Nanobody Recognition of a LytTR Family Transcriptional Regulator

The target is a LytTR family transcriptional regulator from Prevotellaceae; the sequence shown may be only one of its domains.

Target sequence: MKSLTVDDEERTSIMEELQASIAYEQNRSSPIAFLKGKAEDECVVLKYVAWLEADGCYTKFHCMDGSTHILTANLVSTLRQLKANGWDDFLRIHKSYAVNFNHIKSKCGNTLRVGKTELTIGRTYREYFEKHIIILNKLS

Starting nanobody, numbered sequentially along the chain: QVQLVETGGGLVQPGGSLRLSCTASGFTVEDEDMTWYRQAPGKQRELVAVILAVEDFTNYTDSVRGRFTISRDNTKNMVYLQMNSLKPEDTAVYYCNVLDSDSWGQGTQVTVSS

Predicted complex (target, then binder):
Amino acid sequence: MKSLTVDDEERTSIMEELQASIAYEQNRSSPIAFLKGKAEDECVVLKYVAWLEADGCYTKFHCMDGSTHILTANLVSTLRQLKANGWDDFLRIHKSYAVNFNHIKSKCGNTLRVGKTELTIGRTYREYFEKHIIILNKLS
Amino acid sequence: QVQLVETGGGLVQPGGSLRLSCTASGFTVEDEDMTWYRQAPGKQRELVAVILAVEDFTNYTDSVRGRFTISRDNTKNMVYLQMNSLKPEDTAVYYCNVLDSDSWGQGTQVTVSS
């Protein structure tokens, strides 16, 4: 009975595309990143990072448990490296801050609560932020 | 050493166009939020346009929206301001800068006059 089968070439092509999609999702699901340091490389589980802070040529990774880790890269470079490795859940909201939008708890005006921290959306970033959210029951 | 050199200003009639250029050295414009400011005589310097490092998102002050366009060329390390439909109230010295930097270049004079 062959009523539900595809030919071998079509099946192989579908399987290859599916396997590539699965590998991409696995690379993004819970990556462990090592942040290169002078003395040692610090391990960070990216999905537990709440927000990122610019500190000159460094970026501080603020985790949900209150710990911090430092990468010797500015915030823009850090965001590009994360995105290039399949992690694009960080949204820049300020010259100095990016938030993991999976950890935004609330918004009051231009202030976000992210984990246990309140962060202000920079004036030049407000319209950019608004393009990345949906507001239900928004009134004119 | 960070330096920003603005060029392209001049005298133009109302309704005319100018394109300002900003040549940056000492840093990479691709990595920064870049701005154009202007300052008319006797007035405070005001933000005109911004281009964010993220996704090249642009924004403008209301008085120039739809008339001015900020852009950048990362291969030349330059930022531009295309100014169309110029009005006398656009007369000012124009400065480019990194967002929130207090280190200013000489600027370039734009004069809109008949």

Every structure, contact and change in binding described here was computed by a structure prediction model scoring the interface, and none was measured.

1. The first design changes the starting nanobody, which serves as the first working design, by D33E, L52D and N59E. In CDR1, Asp33 forms a salt bridge with the target's Arg92 and a hydrogen bond to its Tyr125. In CDR2, Leu52 packs against Tyr125 and Tyr128, and Asn59 hydrogen-bonds to Glu127. The triple mutation is computed to be highly unfavorable, and the working design is kept. No reliable pose emerges, so no new contacts can be read. One likely problem is Glu59, which would bring a negative charge to the target's own Glu127.

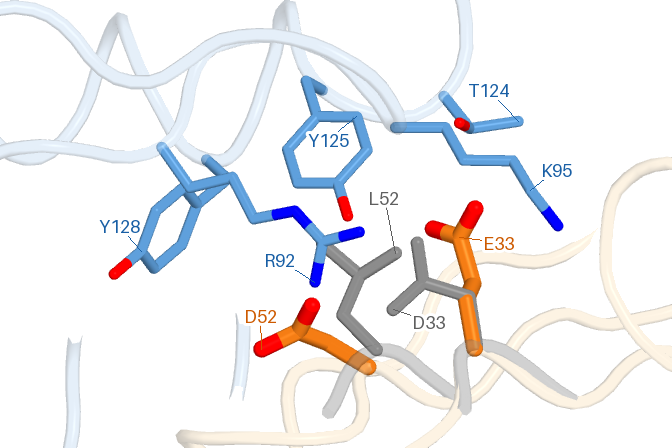
Close-up of D33E and L52D, with the old side chains gray, the new ones orange and the target's residues, including Arg92, Tyr125 and Tyr128, blue; the variant is laid onto the earlier design's pose. Each close-up shows one of several predicted models, with close polar atoms joined by dashes; a bond that most other predictions lack is treated as absent in the text.

2. Next come D31Y in CDR1 and A53R in CDR2. Asp31 forms a salt bridge with the target's Arg80, on a helix, and the small Ala53 sits against Val76. The modelled interaction gets weaker, and neither mutation is carried forward. The model does not place this variant with confidence. A plausible inference is that Arg53 puts a long, charged chain where a small, nonpolar one met Val76, but the pair was not separated.

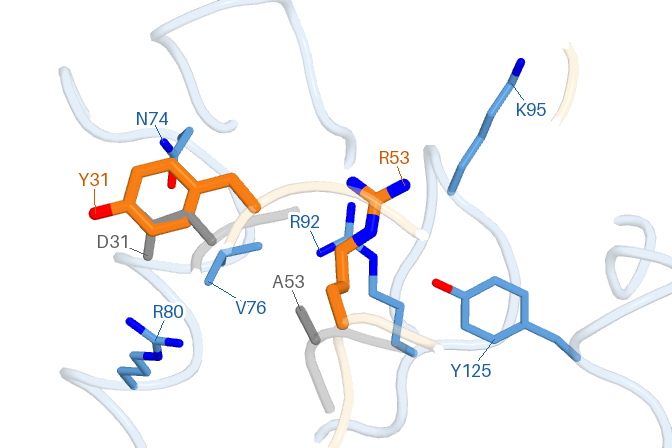
Close-up of D31Y and A53R with the target's Val76, Arg80 and Arg92.

3. This design combines E30Y and D33R, both in CDR1. Glu30 packs on the target's Arg80 and hydrogen-bonds to it through its backbone, while Asp33 holds Arg92 and Tyr125 as before. The modelled interaction gets much weaker, and the working design does not change. The new side chains have no dependable position. Arg33 would probably repel Arg92, since both are positively charged.

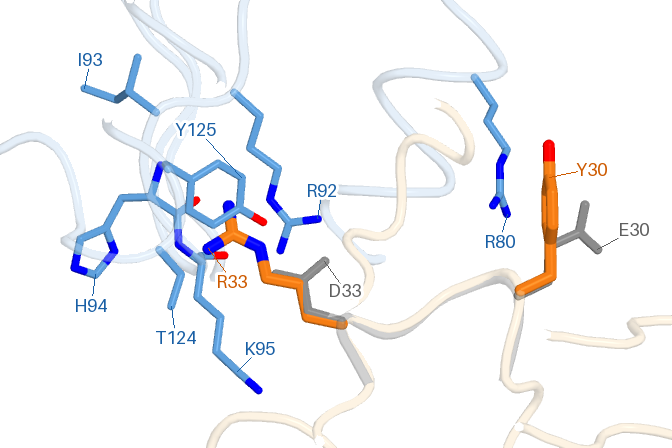
Close-up of E30Y and D33R with the target's Arg80, Arg92 and Tyr125; the variant is laid onto the earlier design's pose.

4. Three mutations are made together: E30Q and D33W in CDR1, and F57W in CDR2. Glu30 and Asp33 have the contacts already described, and Phe57 packs across the target's Glu127, Tyr128 and Lys131 on a helix. The combination is computed to be strongly unfavorable and is dropped. The predicted placement is too uncertain to interpret. Trp33 has no charge to pair with Arg92, which may explain part of the loss.

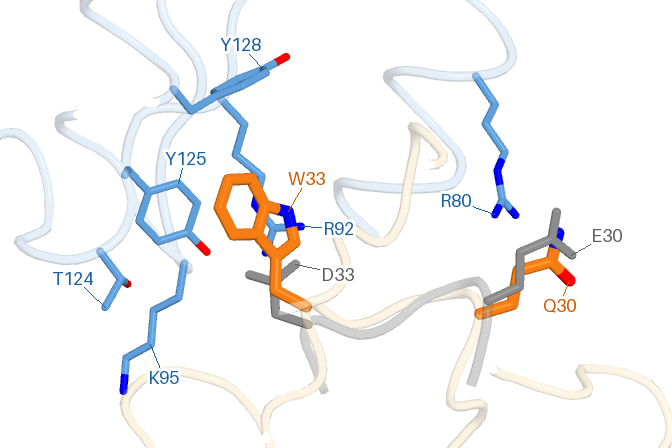
Close-up of E30Q and D33W with the target's Arg80, Arg92 and Tyr125.

5. F57L in CDR2 is paired with D100G in CDR3. Phe57 covers Glu127, Tyr128 and Lys131, and Asp100 packs on the target's Lys95, in a loop. The result is a much weaker modelled interaction, so both positions revert. Again the model commits to no pose. Both mutations shrink a side chain that touches the target, and the lost contact surface is a reasonable explanation, though the two effects cannot be divided.

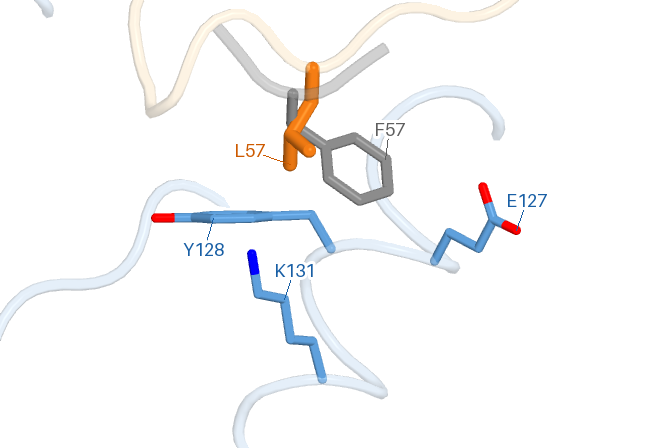
Close-up of F57L with the target's Glu127, Tyr128 and Lys131.

6. D31K, D33N and L52I are introduced into the same working design. The two aspartates form salt bridges with the target's Arg80 and Arg92 respectively, and Leu52 packs on Tyr125 and Tyr128. Together the mutations are computed to be very unfavorable, and none is retained. The new contacts remain undefined. The likely difficulty is charge: Lys31 would face Arg80 with a like charge, and Asn33 cannot form a salt bridge with Arg92.

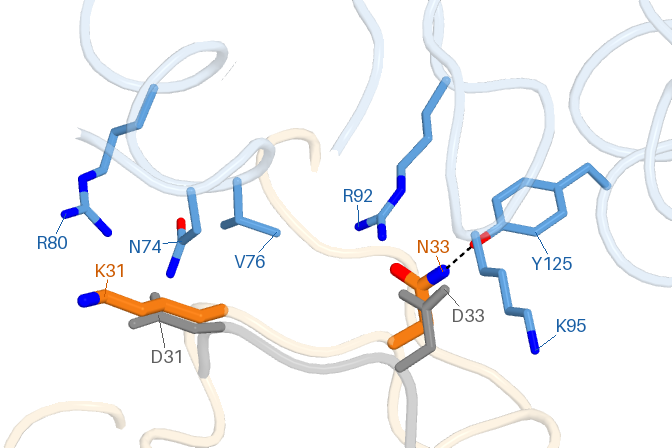
Close-up of D31K and D33N with the target's Val76, Arg80, Arg92 and Tyr125.

7. Here A53F in CDR2 is combined with V98D in CDR3. Ala53 rests against the target's Val76, whereas Val98 has no steady contact with the target. The modelled interaction gets far weaker, and the working design stands. With no trustworthy pose, the contacts do not explain the result. The bulk of Phe53 is one possible cause, but an effect of Asp98 cannot be excluded.

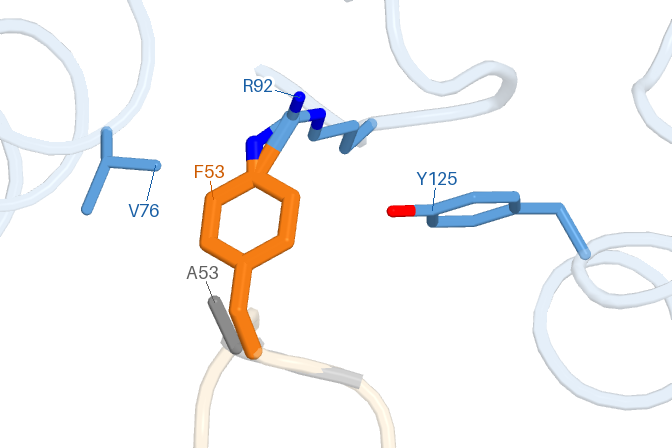
Close-up of A53F with the target's Val76, Arg92 and Tyr125.

8. V50S and F57Y in CDR2 are joined by L99E in CDR3. Val50 grazes the target's Thr124, Phe57 packs on Glu127, Tyr128 and Lys131, and Leu99 hydrogen-bonds to Lys95 through its backbone. This combination is computed to be favorable, and all three mutations enter the working design. Ser50 and Tyr57 keep the earlier contacts, while Glu99 now packs on Lys95, an oppositely charged partner that probably suits it. Elsewhere, Leu52 adds packing on Thr124, Arg65 in the framework forms a salt bridge with Glu127, and the side chain of Asn59 switches its hydrogen bond from Glu127 to the backbone of Thr124. Val54 loses its packing on Arg92. The gain belongs to the set, not to any one member.

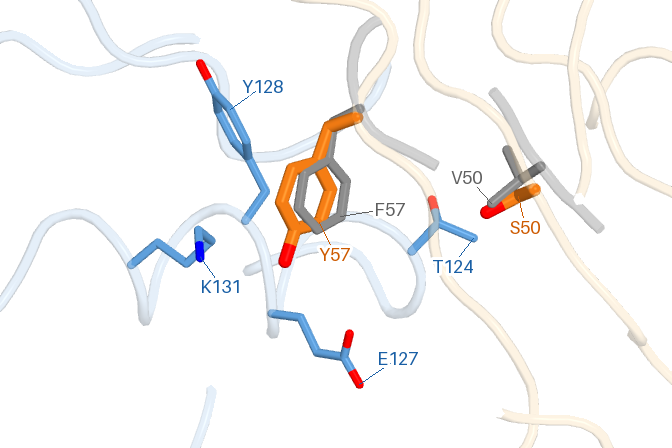
Close-up of V50S and F57Y with the target's Thr124, Glu127, Tyr128 and Lys131.

9. The new working design now receives D31Y in CDR1 and V54E in CDR2. Asp31 forms a salt bridge with the target's Arg80, and Val54 packs on Tyr128. The modelled interaction gets stronger, and both mutations are carried forward. Tyr31 gives up the salt bridge and packs on Val76 instead. Glu54 keeps Tyr128 and adds both packing and a salt bridge with Arg92. That new pairing of opposite charges is the likeliest source of the gain, although the mutations were not tested apart.

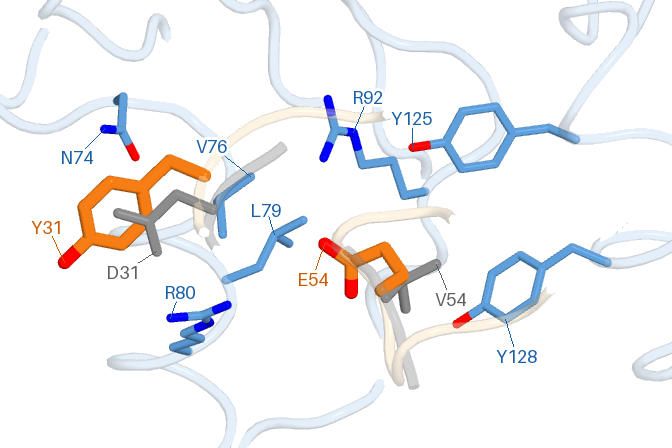
Close-up of D31Y and V54E with the target's Val76, Arg80, Arg92 and Tyr128.

10. Two CDR2 mutations follow, L52F and N59S. Leu52 packs on the target's Thr124, Tyr125 and Tyr128, and the side chain of Asn59 hydrogen-bonds to the backbone of Thr124. The pair is computed to be highly unfavorable, leaving the working design intact. Its binding pose is unresolved. Phe52 may be too large for the space Leu52 occupies, but the shorter Ser59 could contribute as well.

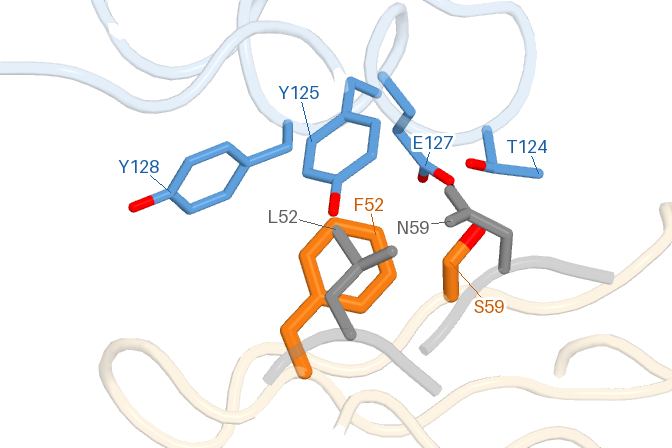
Close-up of L52F and N59S with the target's Thr124, Tyr125, Glu127 and Tyr128.

11. E30N in CDR1 is combined with E54D and Y57R in CDR2. Glu30 now forms a salt bridge with the target's Arg80, Glu54 forms one with Arg92 and also packs on Tyr128, and Tyr57 packs on Glu127, Tyr128 and Lys131. The modelled interaction gets much weaker, and the triple mutant is set aside. No replacement contacts can be assigned. Asn30 lacks the charge that pairs with Arg80, which probably costs something, but the three changes remain entangled.

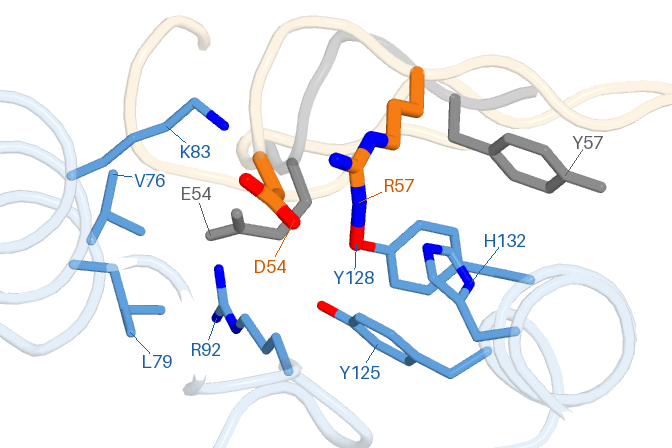
Close-up of E54D and Y57R with the target's Lys83, Arg92 and Tyr128.

12. L52F returns, this time with E54S. Leu52 still packs on the target's Thr124, Tyr125 and Tyr128, and Glu54 still forms a salt bridge with Arg92. A large predicted loss results, and the working design keeps Leu52 and Glu54. The model offers no firm placement. Ser54 carries no charge to pair with Arg92, a probable handicap, with Phe52 a possible second one.

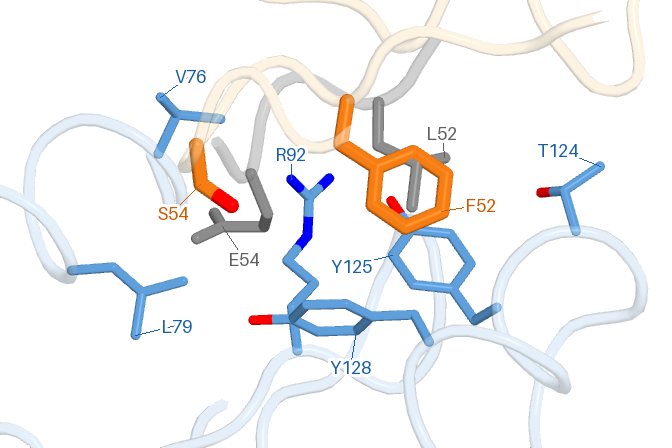
Close-up of L52F and E54S with the target's Arg92, Thr124, Tyr125 and Tyr128.

13. L52T in CDR2 accompanies D100Y in CDR3. Leu52 has the same three partners, and Asp100 both packs on the target's Lys95 and forms a salt bridge with it. The double mutant is computed to be far less favorable than the working design, which is retained. Its contacts cannot be read with confidence. Tyr100 cannot replace the negative charge opposite Lys95, a likely factor alongside the smaller, more polar Thr52.

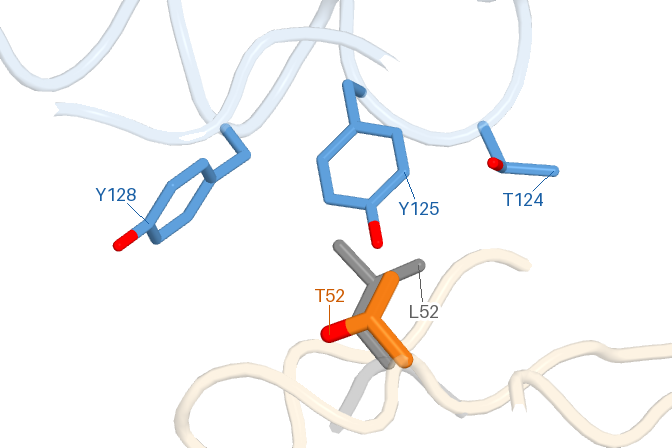
Close-up of L52T with the target's Thr124, Tyr125 and Tyr128.

14. Y31H in CDR1 is tried with D100E in CDR3. Tyr31 packs on the target's Val76, and Asp100 is paired with Lys95. The modelled interaction gets stronger, and both mutations join the working design. The binder shifts on the target. His31 packs on Arg80, while Glu100 forms a salt bridge with Arg92, hydrogen-bonds through its side chain to the backbone of Leu75 and Val76, and packs on Ala54, Asn74, Leu75 and Arg92. Framework Leu47 gains Arg123 and Thr124, and the Glu54 salt bridge moves from Arg92 to Lys83. In exchange, Glu30 loses its salt bridge with Arg80 and Leu52 its packing on Thr124. The many contacts of Glu100 probably help, but the shift prevents a clean assignment.

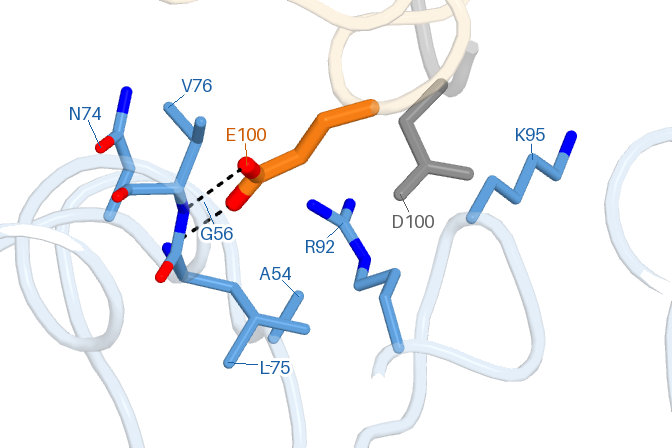
Close-up of D100E with the target's Asn74, Leu75, Val76, Arg92 and Lys95; the old binder is laid onto the new pose.

15. N59D in CDR2 and E99W in CDR3 are made together. The side chain of Asn59 hydrogen-bonds to the backbone of the target's Thr124 and packs on Glu127; Glu99 hydrogen-bonds to Thr124 and packs on it. The change is computed to be severely unfavorable, and the working design is unaltered. The variant has no well-defined pose. Asp59 would place a negative charge near Glu127, which likely disfavors it, while the effect of Trp99 remains unseparated.

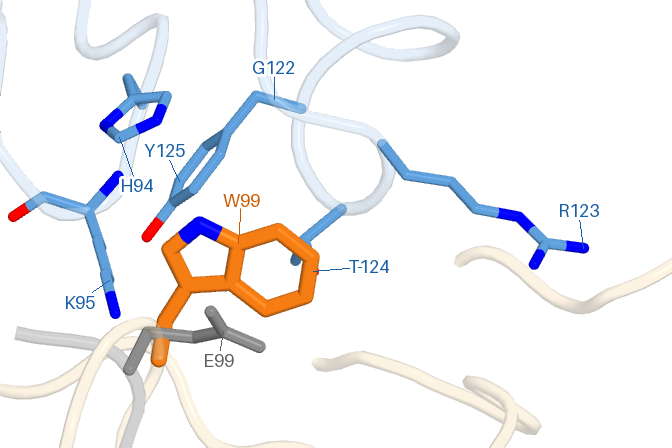
Close-up of E99W with the target's Lys95, Arg123, Thr124 and Tyr125; the variant is laid onto the earlier design's pose.

16. H31M in CDR1, E55I in CDR2 and E99S in CDR3 are combined. His31 packs on the target's Arg80, Glu55 makes only marginal contact with Tyr128, and Glu99 holds Thr124. The modelled interaction gets much weaker, and all three mutations are rejected. The binder shifts again: Met31 packs on Val76, Ile55 packs on Tyr128, and Ser99 hydrogen-bonds to Lys95 through its backbone. Glu30 regains its salt bridge with Arg80 and Ser50 packs on Thr124, but Glu54 loses Lys83 and Tyr128, and Leu47 loses Thr124. The lost charge pairing at Glu54 may outweigh the gains.

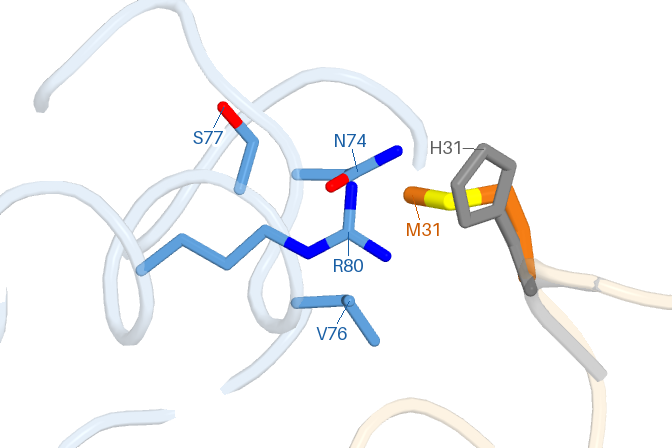
Close-up of H31M with the target's Val76 and Arg80; the old binder is laid onto the new pose.

The best design overall is the one formed by Y31H and D100E. Relative to the starting nanobody it carries D31H, V50S, V54E, F57Y, L99E and D100E, and its predicted binding is far better.

Final nanobody: QVQLVETGGGLVQPGGSLRLSCTASGFTVEHEDMTWYRQAPGKQRELVASILAEEDYTNYTDSVRGRFTISRDNTKNMVYLQMNSLKPEDTAVYYCNVEESDSWGQGTQVTVSS

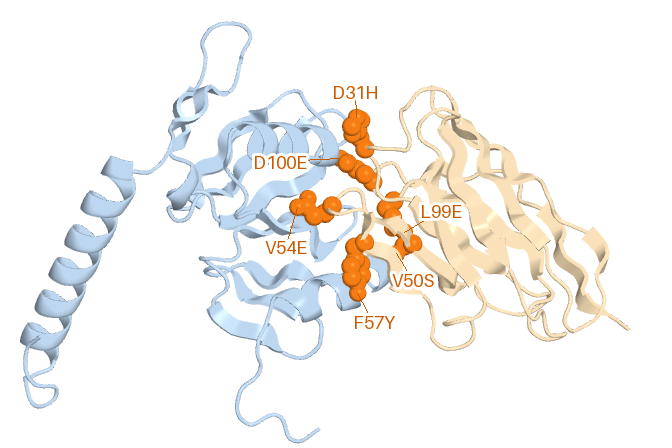
The whole final complex, with the target pale blue, the binder pale orange and the side chains that differ from the start shown as orange spheres.

The predictions favor a binder that brings acids to the target's basic patch. Asp33 pairs with Arg92, and all four replacements tried there, even Glu, appear only in weaker combinations. Glu54 and Glu100 reach Lys83 and Arg92 in the final design, and Glu99 contacts Thr124. Beside the target's tyrosines, position 52 favors Leu: Asp, Ile, Phe and Thr all accompany large losses. Position 57 favors Phe or Tyr over Trp, Leu or Arg. Position 59 favors Asn, whose neutral side chain can sit near Glu127; Asp, Glu and Ser all fared badly. Position 53 appears to need a small residue such as Ala. Position 31 is more tolerant, since Asp, Tyr and His all occur in working designs. What to avoid, on this evidence, is positive charge facing Arg80 or Arg92, negative charge facing Glu127, and bulk at position 53. Because every design combined mutations, these remain predicted preferences of positions within combinations, not proven effects of single residues.